Mutating an antibody Fv against a phage DUF2187 protein

The target, a DUF2187 domain-containing protein from unclassified Caudoviricetes: MVIKTRFNVGEEVMYGAHKEPFRVFSIEIHVGKKDKNVNYLVQSQYGFIRRVRENDLIKYQVKNNK

The starting Fv: VH: QVQLVQSGAEVKKPGASVKVSCKASGYTSPPSLINWMRQAPGQGLEWMGWINRFWNKITYADKFQGRVTFTLDTSISTAYMELSRLRSDDTAVYYCARTEYTVNPTHRLIMIWGQGTLVTVSS VL: DVVMTQSPLSLPVTLGQPASISCRSSQSLLNEYGYNYLHWYLQKPGQSPQLLIYLASNRASGVPDRFSGSGSGTDFTLKISRVEAEDVGVYYCMQSVGKPNTFGQGTKLEIK

Modelled complex:
Amino acid sequence: MVIKTRFNVGEEVMYGAHKEPFRVFSIEIHVGKKDKNVNYLVQSQYGFIRRVRENDLIKYQVKNNK
Amino acid sequence: QVQLVQSGAEVKKPGASVKVSCKASGYTSPPSLINWMRQAPGQGLEWMGWINRFWNKITYADKFQGRVTFTLDTSISTAYMELSRLRSDDTAVYYCARTEYTVNPTHRLIMIWGQGTLVTVSS
Amino acid sequence: DVVMTQSPLSLPVTLGQPASISCRSSQSLLNEYGYNYLHWYLQKPGQSPQLLIYLASNRASGVPDRFSGSGSGTDFTLKISRVEAEDVGVYYCMQSVGKPNTFGQGTKLEIK
């Protein structure tokens, strides 16, 4: 079975209302008979880790911050 | 189960250097950020800096800039802190601490601390 | 440097009663991304410190529900709803918005 994901390990991403950049550091794939669930473990440069569903993750875009 | 095991206590003279090791054991998850702290006898905690290999970033507290070096040897799961030009007020217990995560629904952080390394600087 | 001020510095508490520790910072701990980079640690007697609360209000893994954190900007509070014997030790707040990261002076919690 070949499984494709929207993002690769090392890719910069963001999710929800969070403005902080994260990097994909691990990908969790759970495959059932009828479905596939992809979750990403993402880490900020300060070490904070979040588990985010694939549909909630977007590619990081450079923004004008303070 | 996961532990950070630090190198043993050291006695140094002023002007020398010390290199403290911090080895992860029982650990199989991806790398995380390693913090270094110290605690002088009877005093509170002092942050020295951190290294994040995944982001390729190192940060030293200004107080230690130029005297401290953090390194990682991933082949043996070991972090190092080297402090040079030691003086008597560098006497402290030195700690490494590593963030770890849970993959359960709560996604809560855990931080694993080493047992501490006493470094004594005396004439 | 960001100065972190804890109150009280000594906290004798009756077993089973609530406890509250205040932490104030000399500047806002909101980082450029809108998170309060304020964390709480407990150092039990003879042990290394352990993380209790991160980002002001999130309990670390394995930390009982009786611990809670609140506050924003410059004023933060750690609460223990019912103190147990295992809660004795020195509590530290720490900020990680500024370089260097800095700790409060510590609050020694004791059962009276």

Binder residues carry the prefix H: (heavy chain) or L: (light chain) and are numbered sequentially along each chain; target residues have no prefix. The site consists mostly of strands, with hydrophobic F25, L41, F48 and I49 alongside polar Q43 and a loop bearing Q45 and Y46. At the start, CDR-H2 covers P21 to F25 and Q43 to Y46, CDR-H3 meets the hydrophobic residues, and CDR-L1 reaches H18 to P21, Y46 and F48. All structures here are predictions, and every change in binding is computed from them rather than measured.

Trial 1 combines L:Y33R, L:Y54D and L:L55I, and is predicted to be tolerated. The arginine gives up the tyrosine's contacts with K19, E20 and P21, L:D54 stays peripheral, and L:I55 still meets F48. The lost contacts seem dispensable, but without a gain the starting design remains the incumbent, the best so far and the basis of the next trial.

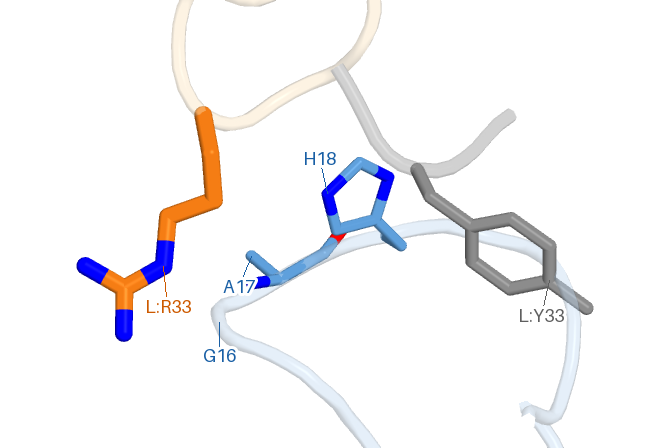
L:Y33R near G16, A17 and H18, with the old side chain gray, the new one orange and target residues blue. Only one of the repeated predictions is pictured each time, with dashes for its possible hydrogen bonds; a bond that most other predictions lack is treated as absent in the text.

Trial 2 makes H:F54P, H:Y101H and L:Y33R, and is expected to give a weaker binder. The variant cannot be placed reliably. Since L:Y33R was tolerated in trial 1, suspicion falls on replacing H:F54, which covered R23 to F25 and Q43, or H:Y101, which met F25, L41 and I49.

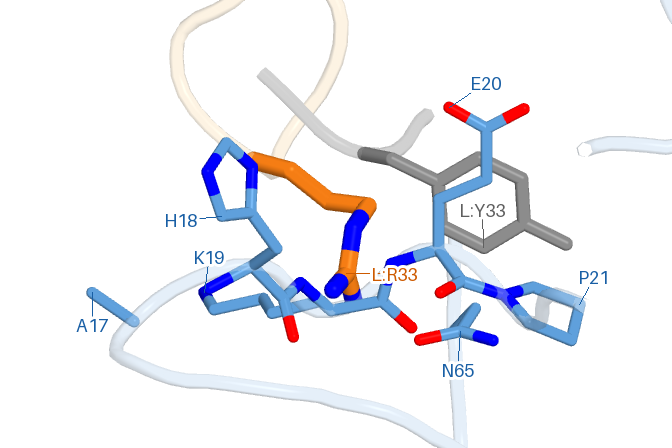
L:Y33R overlaid on the earlier pose, near H18, K19, E20 and P21.

Trial 3, H:P31V in CDR-H1, brings a predicted gain. Proline only grazed F25 and Q43; valine rests against both and forms a hydrogen bond from its backbone to Q43, although H:P30 loses F25. Proline restricts the backbone and lacks an amide hydrogen, so its removal plausibly permits this bond. The variant becomes the incumbent.

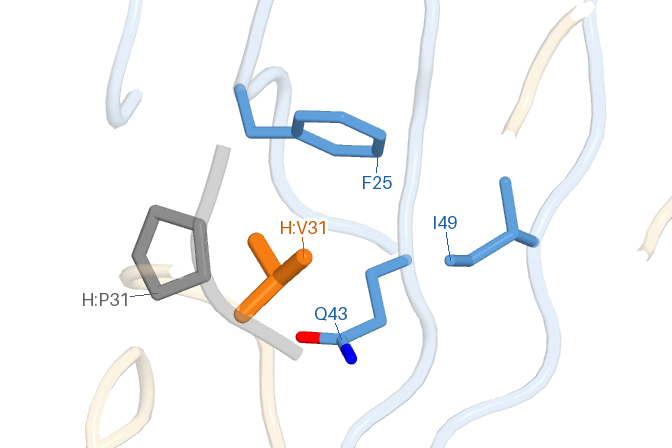
H:P31V with F25, Q43 and I49.

Trial 4 introduces H:Y101W, H:T106S and L:P100L, and the predicted effect is positive. In CDR-H3, tryptophan meets I49 as tyrosine did, while the other two positions have no stable target contact before or after. H:K57 loses its hydrogen bond to Q45. The contacts do not explain the gain, and all three mutations are carried forward.

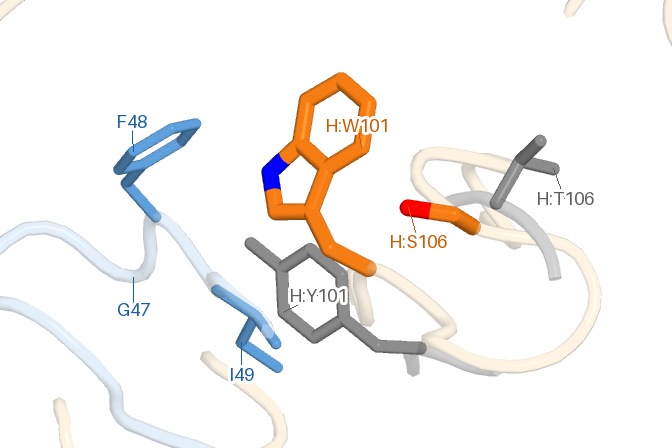
H:Y101W and H:T106S with G47, F48 and I49.

In trial 5, H:F54D, L:N31F and L:Y33M produce a large predicted loss. Aspartate trades the ring's packing against R23, V24 and F25 for hydrogen bonds to R23 and Q43, and H:V31 loses its backbone bond. L:M33 lets go of H18 and F48, while L:F31 stays unengaged. A small charged group is probably poor cover for this patch.

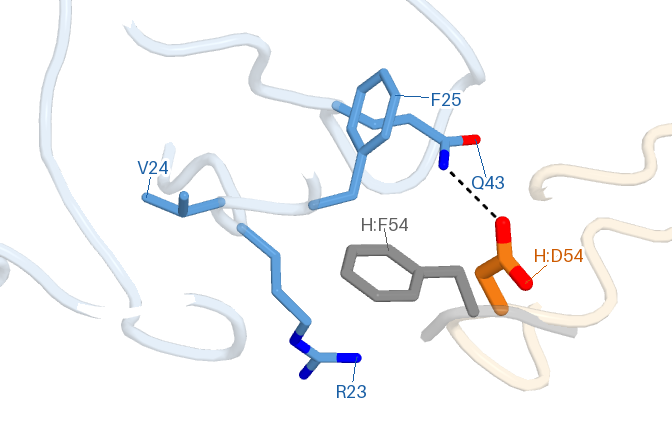
H:F54D with R23, V24, F25 and Q43.

Trial 6 tests H:V103Y, L:Y33V and L:Y37V, with a roughly neutral predicted effect. The old contacts with L41, H18 and F48 disappear, perhaps offset as H:W101 reaches L41 and L:E32 forms a salt bridge with R50. The two CDR-L1 tyrosines appear replaceable, and the incumbent stands.

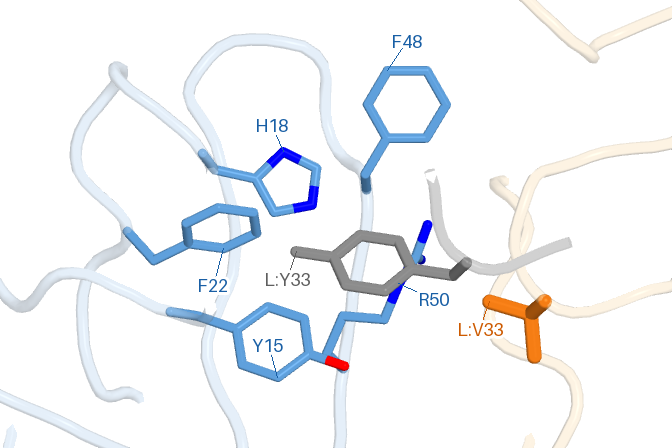
L:Y33V with H18, F48 and R50.

Trial 7 pairs H:N52D with L:E32D and is predicted to be severely damaging. No reliable placement emerges. H:N52 had bonded to the Q45 backbone, and L:E32 had touched H18. Aspartate lacks asparagine's side-chain hydrogen bond donor and adds a charge, a possible cause that this pair does not isolate.

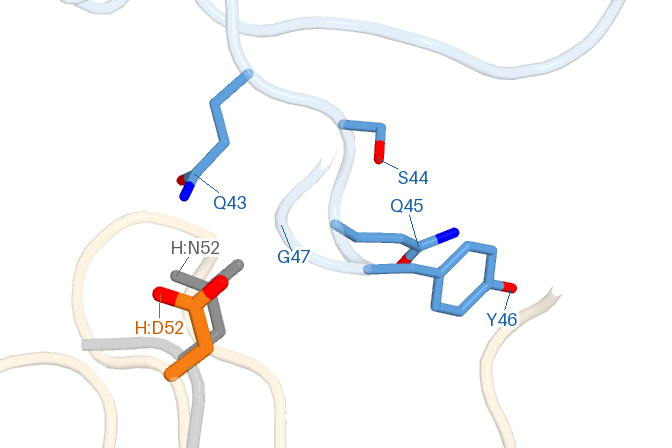
H:N52D overlaid on the earlier pose, beside Q43 to G47.

With H:L33N and H:W55S, the trial 8 variant is expected to be a much weaker binder. Its position on the target is uncertain. H:L33 had touched G47, while H:W55 had spanned P21 to R23 and Q43 to Q45, bonding to the backbone of Q43 and S44. Serine is presumably too small to bridge these segments.

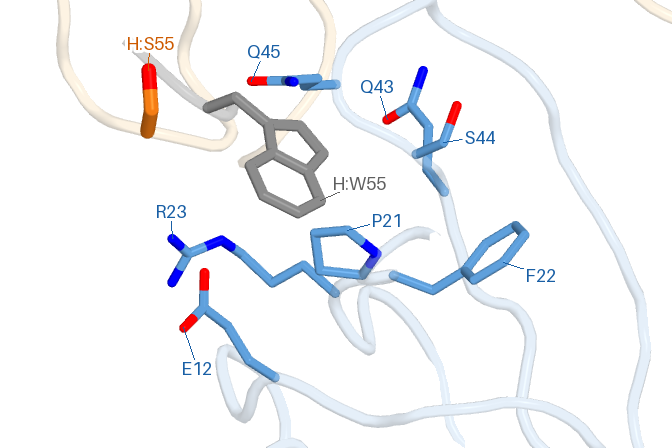
H:W55S with E12, P21 to R23 and Q43 to Q45.

Trial 9, H:H107V with L:S96D, is predicted to be advantageous. The histidine's contact with F48 and bond to the I49 backbone vanish, and neither new residue holds a target contact. H:V103 does gain R51, so CDR-H3 may settle differently, but the cause is unclear. Both mutations join the incumbent.

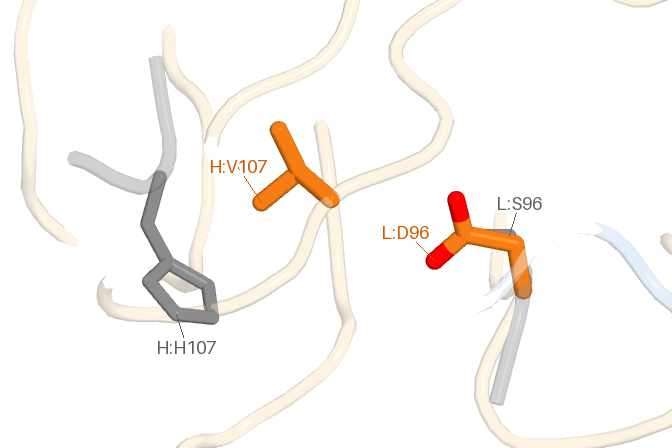
H:H107V and L:S96D, with no target residue near enough to draw.

For trial 10, H:R108W in CDR-H3, the predicted effect is strongly negative. Arginine lay along G47 and F48 and bonded to the Y46 backbone. Tryptophan meets I49 instead, and H:V103 loses I49 and R51. This single mutation suggests that a long, flexible hydrogen bond donor fits here better than a rigid ring.

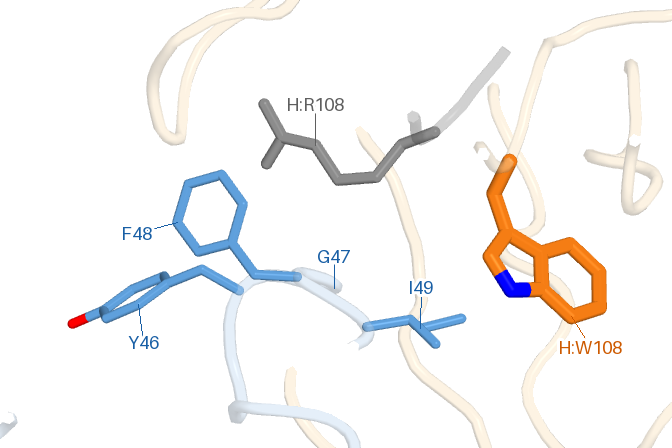
H:R108W with Y46, G47, F48 and I49.

Trial 11 combines H:W55S and H:V103D for a large predicted loss. The complex cannot be modelled with confidence. The broad tryptophan footprint is removed, as in trial 8, and a charge replaces the valine beside I49 and R51. The shared mutation implicates H:W55, though neither trial tests it alone.

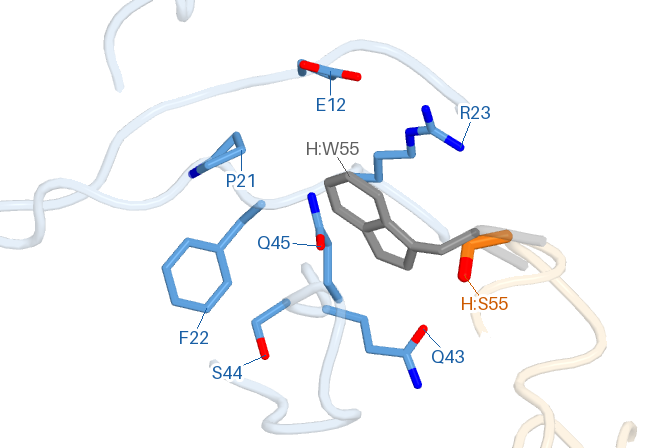
H:W55S overlaid on the earlier pose, among E12, P21 to R23 and Q43 to Q45.

In trial 12, H:V31L and H:R108Q are predicted to be highly damaging. Leucine keeps F25 and the backbone bond to Q43, but loses valine's packing against Q43 and I49. Glutamine, shorter than arginine and uncharged, retains none of its contacts with Y46 to F48. Either change could be responsible.

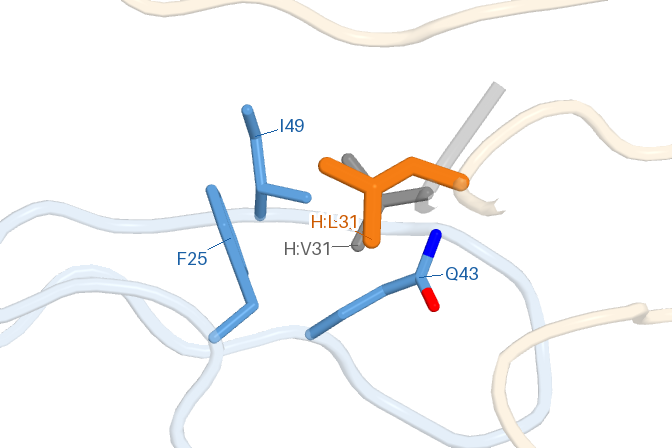
H:V31L with F25, Q43 and I49.

Trial 13 makes H:F54W, H:K57N and H:S106K, and a much weaker binder is expected. The larger ring keeps its partners and adds V9, but H:N57 exchanges packing against Q45 and Y46 for a bond to the Q45 backbone. H:K106 drops serine's bond to I49, and H:N52 and H:R108 also lose bonds to the target backbone, which may outweigh the additions.

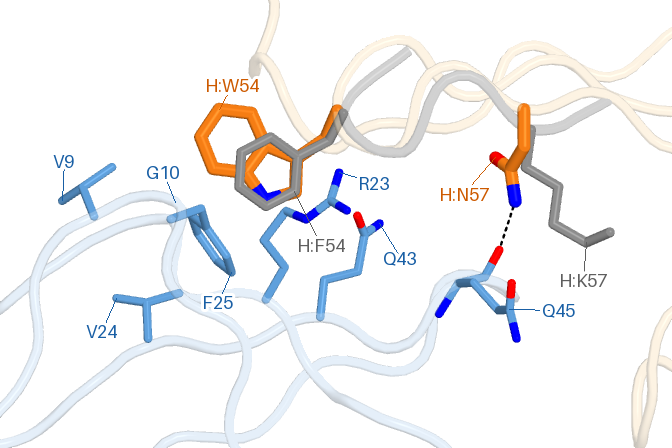
H:F54W and H:K57N with V9, R23 to F25, Q43 and Q45.

Trial 14 brings H:F54L, H:S106E and L:N101Y, with a strongly negative predicted effect. Glutamate keeps the I49 bond and adds packing and a salt bridge to R50, while L:Y101 stays unengaged. Leucine swaps V24 for Q43, as H:N52 loses its bond to Q43 and H:W55 its packing there. Disturbing CDR-H2 may cost more than the salt bridge returns.

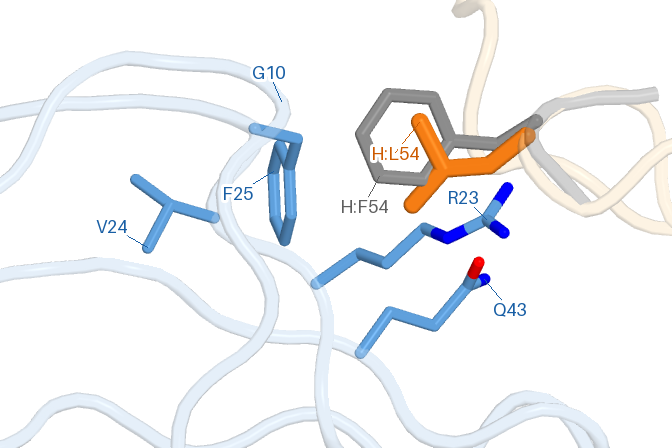
H:F54L with R23, V24, F25 and Q43.

Trial 15, H:V31Y with H:N52R, gives a steep predicted loss. Tyrosine keeps F25 and the backbone bond but no longer nestles against Q43 and I49. Arginine merely brushes Q45 and Y46, forfeiting asparagine's bonds to Q43 and Q45. Both replacements may be too bulky.

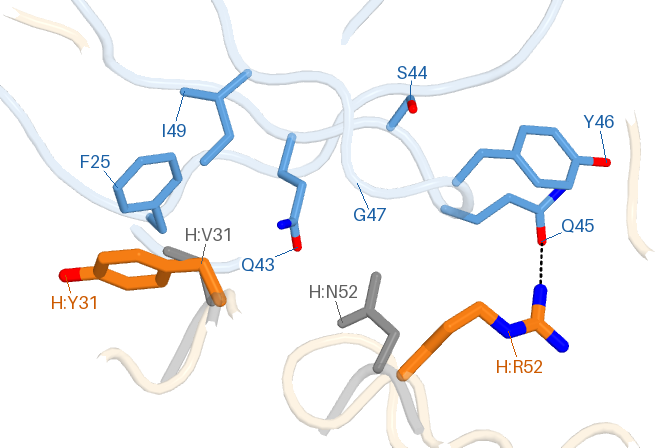
H:V31Y and H:N52R with F25, Q43 to G47 and I49.

Trial 16 pairs H:V31Y with H:T102F and is also expected to give a far weaker binder. Tyrosine sheds the same packing, and H:F102 loses threonine's faint contact with I49. With H:N52 retained, the case against a large residue at H:31 grows, although phenylalanine could also disturb CDR-H3.

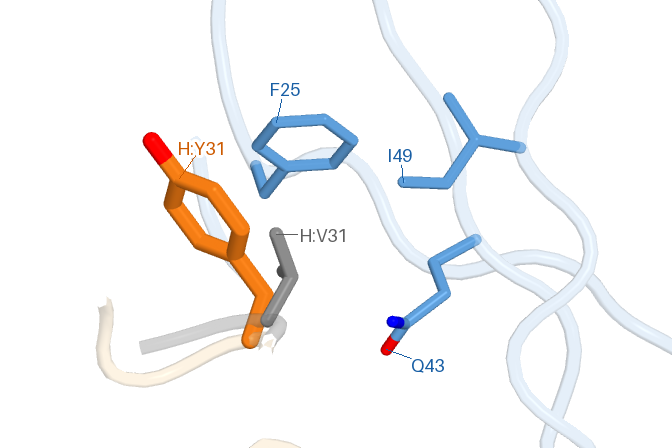
H:V31Y with F25, Q43 and I49.

In trial 17, H:W50R, H:S106E and H:R108S are predicted to be damaging. H:R50 meets Y46 more fully, and H:E106 exchanges the I49 backbone bond for a salt bridge to R51. H:S108 touches I49 but leaves Y46 to F48. The new contacts apparently fail to make up for those removed.

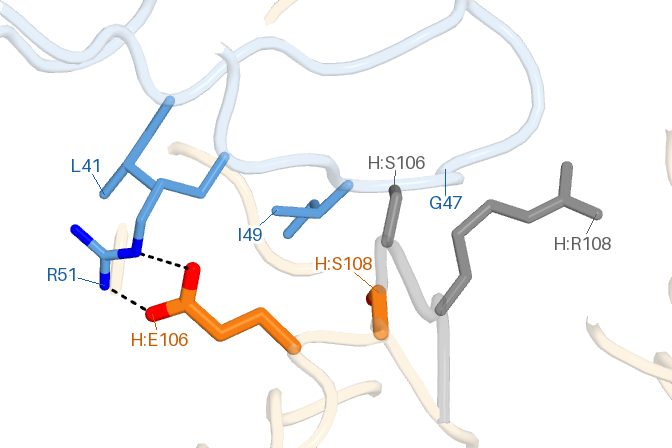
H:S106E and H:R108S with L41, G47, I49 and R51.

Trial 18 tests H:V31R alone, and the predicted effect is negative. Arginine contacts F25 and bonds to its backbone but abandons Q43 and I49, while H:L33 loses G47. Like leucine and tyrosine, it seems unable to fit where compact valine does.

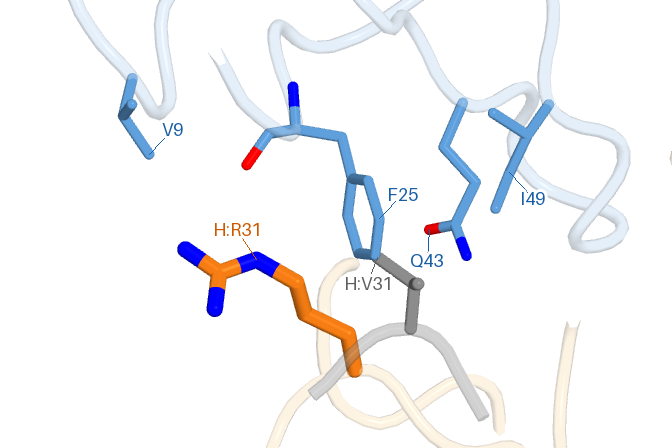
H:V31R with V9, F25, Q43 and I49.

The best design is the incumbent from trial 9, carrying H:P31V, H:Y101W, H:T106S, H:H107V, L:S96D and L:P100L. It is expected to be a much stronger binder than the start, and its interface is predicted with moderate confidence.

Its sequence: VH: QVQLVQSGAEVKKPGASVKVSCKASGYTSPVSLINWMRQAPGQGLEWMGWINRFWNKITYADKFQGRVTFTLDTSISTAYMELSRLRSDDTAVYYCARTEWTVNPSVRLIMIWGQGTLVTVSS VL: DVVMTQSPLSLPVTLGQPASISCRSSQSLLNEYGYNYLHWYLQKPGQSPQLLIYLASNRASGVPDRFSGSGSGTDFTLKISRVEAEDVGVYYCMQDVGKLNTFGQGTKLEIK

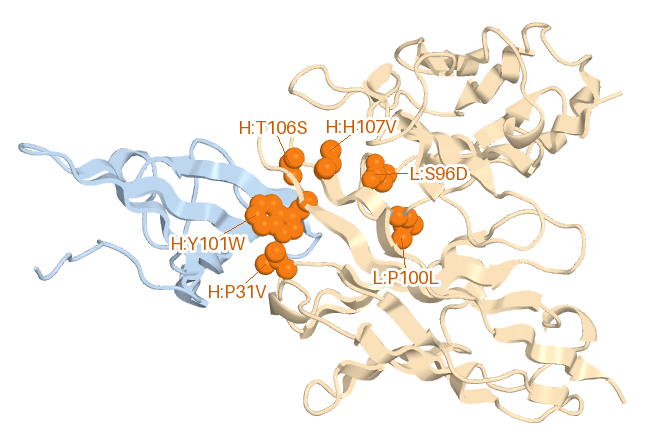
The whole final complex, with the target pale blue, the binder pale orange and the mutated side chains as orange spheres.

Against this target, the predictions favor a heavy chain that covers the strand surface and hydrogen bonds to its backbone. Single mutations give the clearest support to compact valine at H:31, among F25, Q43 and I49, and to arginine at H:108, reaching the Y46 backbone. Combined mutations suggest keeping a neutral amide at H:52, phenylalanine at H:54 and tryptophan at H:55. Hydrophobic H:W101 and H:V103 and small, polar H:S106 complete the modelled interface around I49, though their separate contributions are unresolved, and the CDR-L1 tyrosines appear more forgiving. The predictions disfavor proline or bulk at H:31, replacing H:R108, shrinking the aromatics at H:54 and H:55, and gaining a salt bridge at the expense of these central contacts.